The target is an FCD domain-containing protein from Streptomyces: AGSAGIAVLEELCAQGESAVAADDVDAAVALNARLHATVMELAGNAVLAELAGQVDRRVRWYYTPIARQRGRQSWIEHRELIAAIADRDEQRATELMRQHTEHTRTSYHARRRS

The starting minibinder is: PRPKTKRERLEDQLMDDLFDFLYDDFREDIVALIRYMSAKGPEPPALERRAIRKLKETLALIEEERRTPPN

This is the structural model for those sequences.
Amino acid sequence: AGSAGIAVLEELCAQGESAVAADDVDAAVALNARLHATVMELAGNAVLAELAGQVDRRVRWYYTPIARQRGRQSWIEHRELIAAIADRDEQRATELMRQHTEHTRTSYHARRRS
Amino acid sequence: PRPKTKRERLEDQLMDDLFDFLYDDFREDIVALIRYMSAKGPEPPALERRAIRKLKETLALIEEERRTPPN
């Protein structure tokens, strides 16, 4: 049940960390999308996960430079978020997600200002 | 710095809208997942959500943007 879902999320995070370590940015971007979709599916939102996947494929061009820039830091944040979910800590998970989103937004706009 | 092109403005608006909605709706899914893991109750219902509507709108905008030549 819940522990099986956490194990899937942890495995995806390990794969993402491996992709970053191998400098495989395309794999890291794809694994990021899979991580988000898996959370939605585990939450019971398969329709949302499907639509998010379609959007991800359309906007992947914009994410790749961000993923290259953020690299390992993005996956550290993913690890922290998964740990908060595993601990069932709603407040920490909410704050970590807020921070992760803002870090990504800031990186997107910093790249665009150049 | 030079002024943004029309395409750059559209792209930035699209991405900012996406960041805003993904934060709100993904956060709700994280909380739902935690509550589902903590309870032995029924699975959450599959409901059309604000995020689903927004993602459908985003896909439509992306398709329209693909028809618009770069500035």

All structures and binding outcomes here are computed, and none has been checked by experiment.

For the design that changes binder tyrosine 23 to tryptophan, predicted affinity holds steady, so the starting sequence remains the baseline. Both rings lie against target Met97 and Arg98, and the larger one trades Thr101 for Thr94, apparently an even exchange.

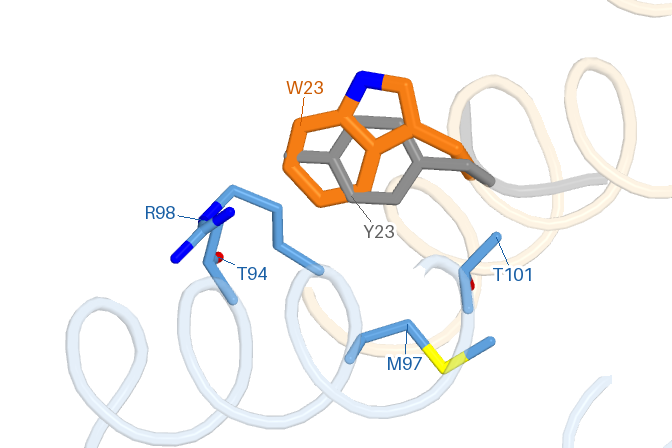
Tyrosine 23 to tryptophan, with the old side chain gray, the new one orange, and target Thr94, Met97, Arg98 and Thr101 blue. In every panel, a dashed line is a polar contact in that particular model; some don't hold up in repeat predictions, and the text doesn't count them.

With aspartate 29 to alanine and isoleucine 52 to glutamate, modelled binding is unaffected, and neither is kept. Binder Ala29 touches target Met40 instead of Ala43 and Asn45, while Glu52 gives up the target's Val47, Leu48 and Leu51. A gain could be masking a loss, but the pair cannot tell us.

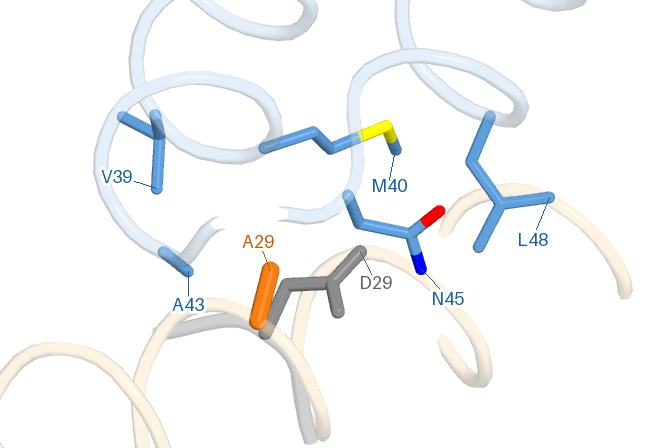
Aspartate 29 to alanine, near target Met40, Ala43 and Asn45.

Next is aspartate 12 to glutamine; binding stays level, per the model, and the baseline stands. The aspartate hydrogen-bonds to target Tyr108 and forms a salt bridge with Arg112, whereas neutral glutamine only grazes them. Binder Asp16 loses its polar contacts too, so the contacts don't explain the tie.

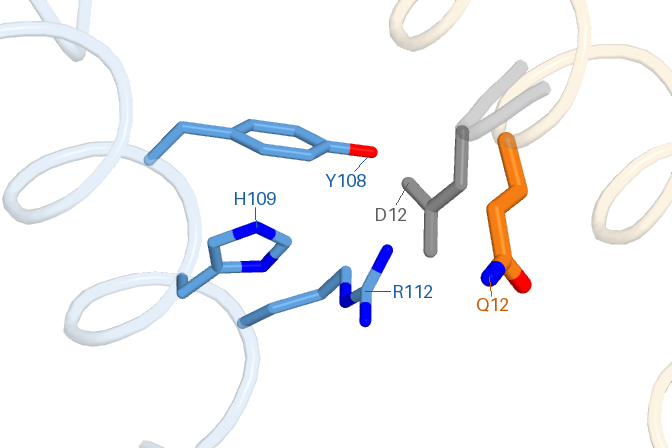
Aspartate 12 to glutamine, near target Tyr108, His109 and Arg112.

Changing arginine 35 to glutamate leaves predicted affinity unchanged, so arginine stays. A salt bridge with target Glu90 gives way to two neighboring negative charges. That sounds costly, but the pair may contribute little, as often happens when water screens charges.

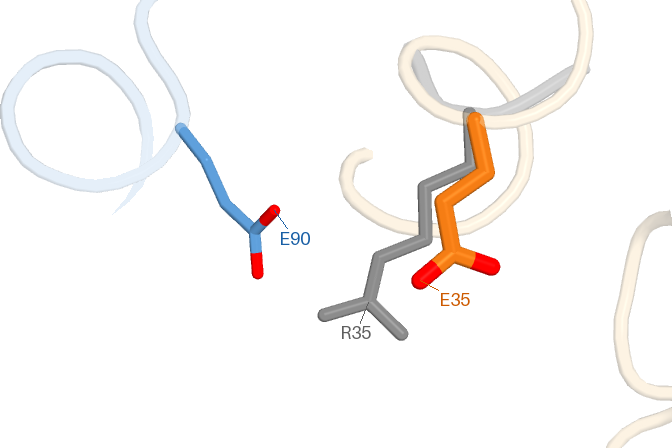
Arginine 35 to glutamate, beside target Glu90.

By the model's reckoning, the tyrosine 23 to arginine design is a far stronger binder than the baseline, and takes its place. Arginine keeps the contact with target Thr101, leaves Met97 and Arg98, and forms a salt bridge with Glu102, despite sitting near the target's positive Arg105. Neither tyrosine nor tryptophan can supply that charge pairing, which makes it the likely reason.

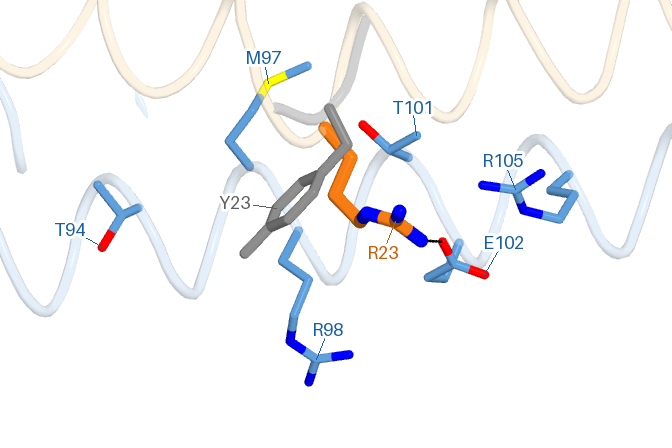
Tyrosine 23 to arginine, near target Thr101, Glu102 and Arg105.

With aspartate 29 to isoleucine in place, the binder is predicted to outperform the baseline, and the replacement carries forward. This first-helix position loses its hydrogen bond to target Asn45 but now rests against Leu48 as well as Met40. Those greasy neighbors probably prefer a sizeable hydrophobic partner to a carboxylate. The earlier alanine, tried alongside another replacement, reaches only Met40.

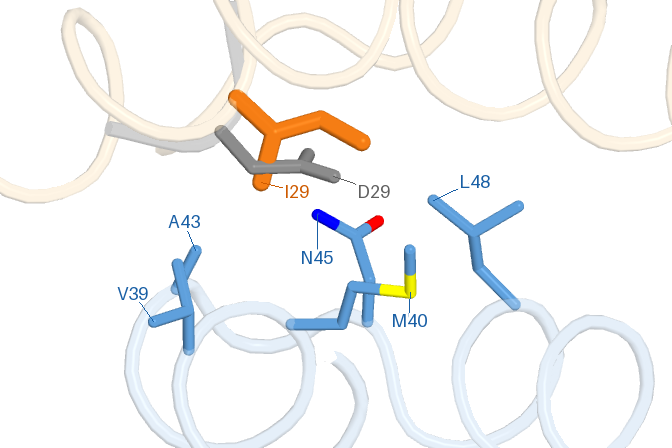
Aspartate 29 to isoleucine, near target Met40, Asn45 and Leu48.

For glutamate 43 to methionine, computed affinity improves greatly, giving a new baseline. The glutamate, in a binder loop, only brushes target Ala43, Gly44 and Asn45. Methionine settles against Asn45 and Leu48, plausibly extending the hydrophobic patch around binder Ile29. Binder Tyr36 also gains a contact with target Ala43.

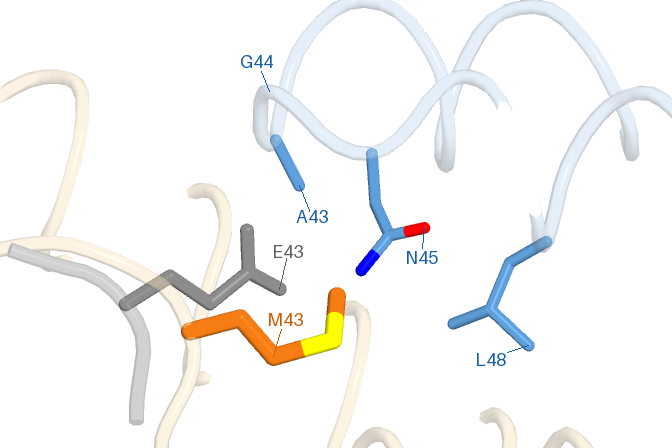
Glutamate 43 to methionine, near target Ala43, Gly44, Asn45 and Leu48.

With arginine 27 to alanine and glutamate 65 to valine, predicted binding is better, and both join the baseline. Binder Ala27 keeps target Met97 but loses Thr94 and Arg98, and Val65, on the second helix, cannot make the old hydrogen bond to target Tyr62. Removing a positive charge near target Arg98 might help, as might binder Phe19's new contact with target Thr101, but neither replacement can be credited alone.

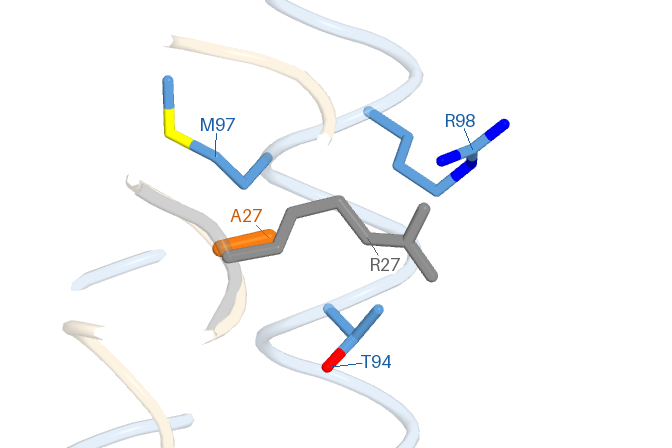
Arginine 27 to alanine, near target Thr94, Met97 and Arg98.

Next is tyrosine 36 to leucine; binding holds steady, per the model, and tyrosine stays. The ring covers target Ala43 and Gly44, while leucine reaches only Ala43, suggesting that the glycine contact adds little.

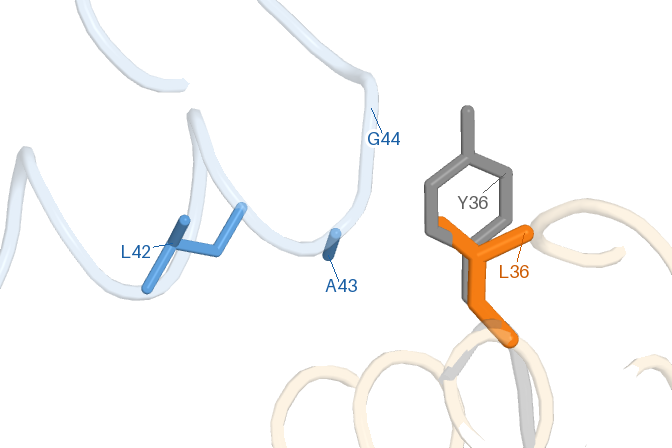
Tyrosine 36 to leucine, near target Leu42, Ala43 and Gly44.

Combining tyrosine 36 to phenylalanine with glutamate 48 to glutamine leaves expected affinity unchanged, and neither is adopted. Phenylalanine retains target Ala43 and swaps Gly44 for Ala1. Glutamine hydrogen-bonds to target Asn45 just as glutamate does, so that bond appears not to need a charge.

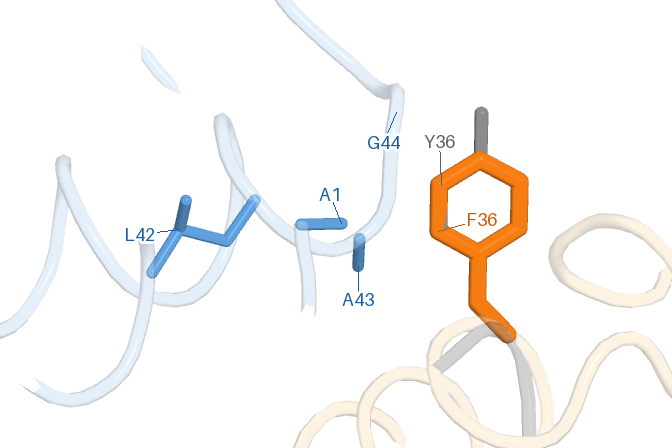
Tyrosine 36 to phenylalanine, near target Ala1, Ala43 and Gly44.

The model rates the phenylalanine 19 to aspartate design a weaker binder than the baseline, so it is dropped. From the first helix, the ring spreads across target Thr101, Thr104, Arg105 and Tyr108. Aspartate reaches only Thr101 and Arg105, with no salt bridge to the arginine. Binder Asp12 and Met15 also lose some packing. This site probably needs a broad nonpolar surface, even with a positive charge close by.

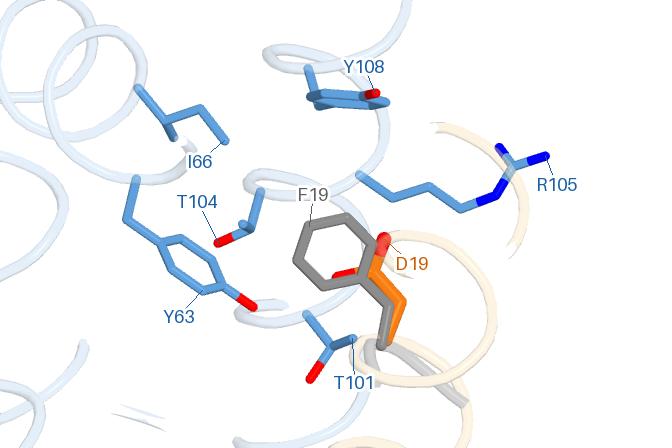
Phenylalanine 19 to aspartate, near target Thr101, Thr104, Arg105 and Tyr108.

With phenylalanine 26 to methionine and isoleucine 34 to valine in place, the binder matches the baseline in predicted affinity, and neither is kept. Methionine holds target His36, Met40 and Met97, losing only Val39, and valine retains target Ile85, Arg88 and Glu90. Both remain hydrophobic, which seems to be enough.

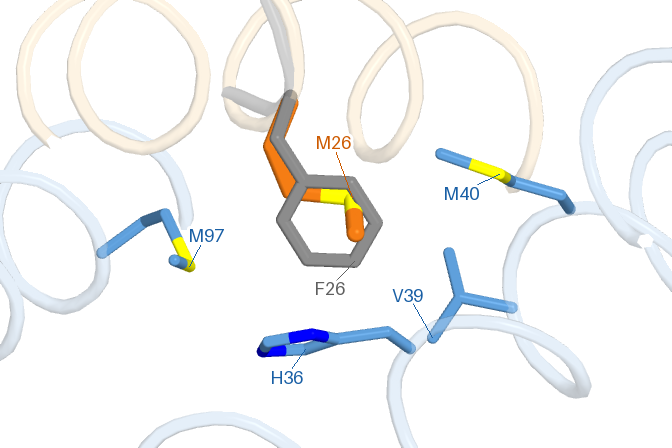
Phenylalanine 26 to methionine, near target His36, Val39, Met40 and Met97.

For isoleucine 52 to tryptophan, computed affinity stays level, and isoleucine remains. This second-helix position still meets target Leu48 and Leu51 but lets go of Val47, so the extra bulk finds no new partner.

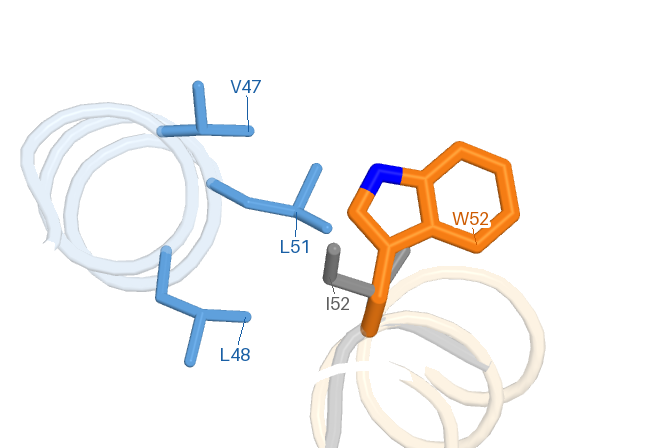
Isoleucine 52 to tryptophan, near target Val47, Leu48 and Leu51.

Under glutamate 48 to arginine, modelled binding is unaffected, and the baseline stands. Arginine still leans on target Asn45 but lacks the hydrogen bond, suggesting that neither the bond nor the sign of the charge matters much here.

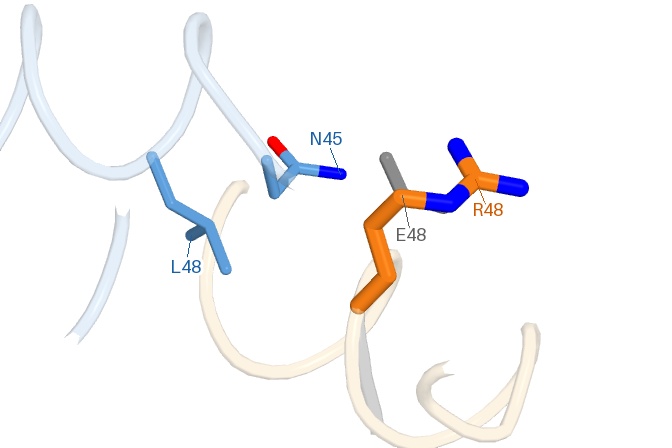
Glutamate 48 to arginine, near target Asn45 and Leu48.

Then comes tyrosine 36 to lysine; predicted binding is about the same, and tyrosine is retained. Lysine leaves target Gly44, touches Ala1 and Ala43, and hydrogen-bonds to the backbone of Leu42. Every side chain tried here reaches target Ala43, which may explain the tolerance.

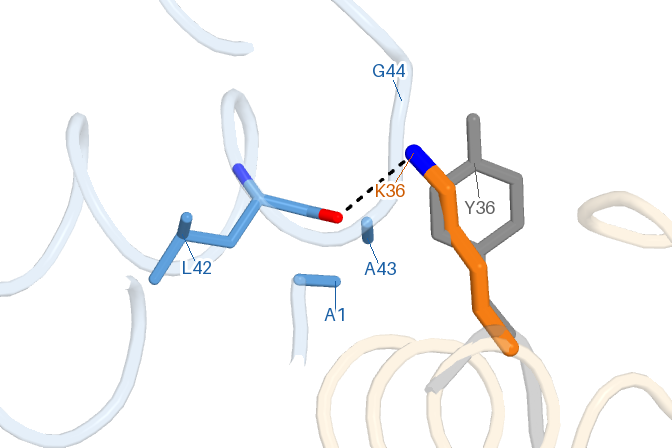
Tyrosine 36 to lysine, near target Ala1, Leu42 and Ala43.

Pairing aspartate 20 to glutamate with isoleucine 62 to tyrosine keeps computed affinity where it is, and neither carries forward. Binder Glu20 loses the salt bridge to target Arg105, and the new tyrosine keeps target Arg58 but not Val55 or Val59. Binder Arg23 also loses its bridge to target Glu102. New packing by binder Glu11, Leu14 and Leu22 may compensate, or that bridge may be only part of Arg23's advantage.

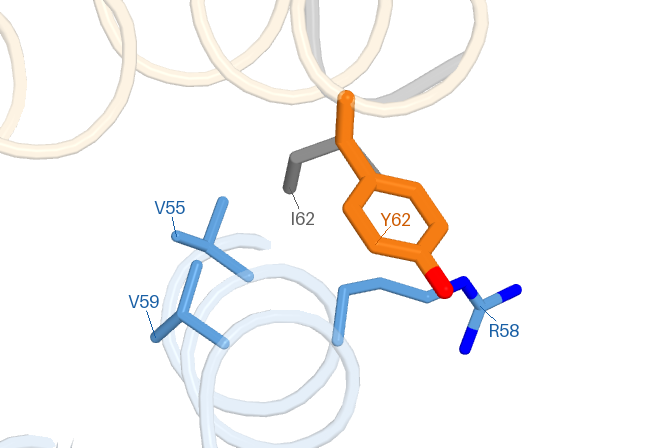
Isoleucine 62 to tyrosine, near target Val55, Arg58 and Val59.

By the model's estimate, the aspartate 16 to glutamate design binds as well as the baseline, which stays. The longer acid preserves the salt bridge to target Arg105 and the hydrogen bond to His109, and a backbone hydrogen bond with Arg105 is lost at no apparent cost.

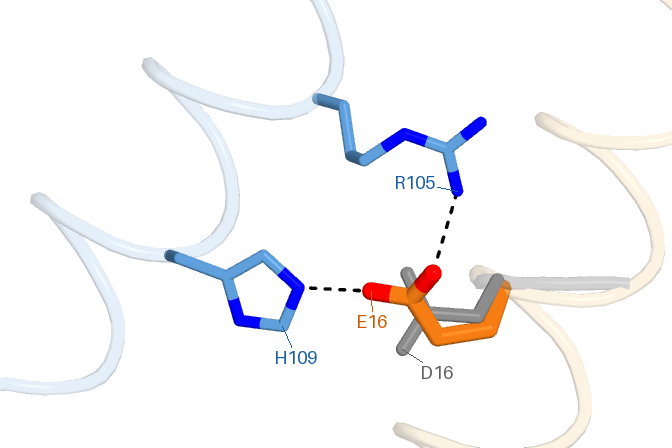
Aspartate 16 to glutamate, near target Arg105 and His109.

The best design overall combines tyrosine 23 to arginine, arginine 27 to alanine, aspartate 29 to isoleucine, glutamate 43 to methionine and glutamate 65 to valine. It is predicted to bind far better than the start, with a confidently modelled interface.

Its sequence is: PRPKTKRERLEDQLMDDLFDFLRDDFAEIIVALIRYMSAKGPMPPALERRAIRKLKETLALIEEVRRTPPN

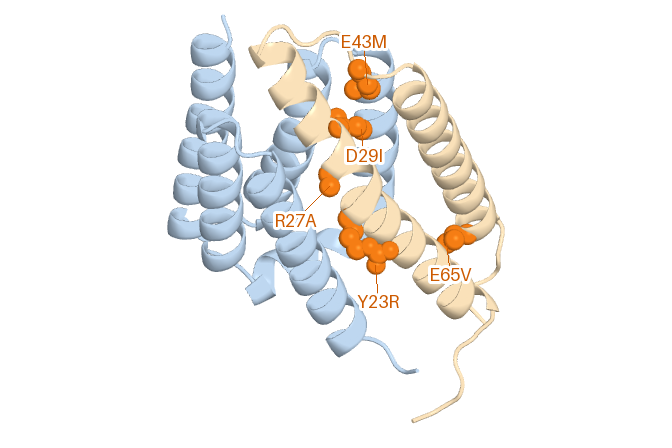
The final complex, with the target pale blue, the binder pale orange and the side chains that differ from the start as orange spheres.

Against this target, the predictions favor a broad hydrophobic face with a well-placed positive charge. The clearest preferences on the binder are arginine at 23 near target Glu102, a large nonpolar residue such as phenylalanine at 19 against target Thr104 and Tyr108, and hydrophobic side chains at 29 and 43 facing target Met40 and Leu48. Alanine at 27 and valine at 65 are favored as a pair.

In the modelled complex, binder Phe26, Ile30, Leu33, Ile34 and Met37 cover the surface around target Val39, Ile85 and Met97, while the second helix lays nonpolar side chains along target Leu48, Leu51 and Val55. Several of these positions are never varied, so their importance is inferred from the structure. Binder acids at 12, 16 and 20 pair with target Arg112 and Arg105 but tolerate the replacements tried, as do positions 35, 36, 48 and 52.

The predictions argue against acidic residues at binder positions 19, 29 and 43, and give no reason to add aromatic bulk at 23, 52 or 62.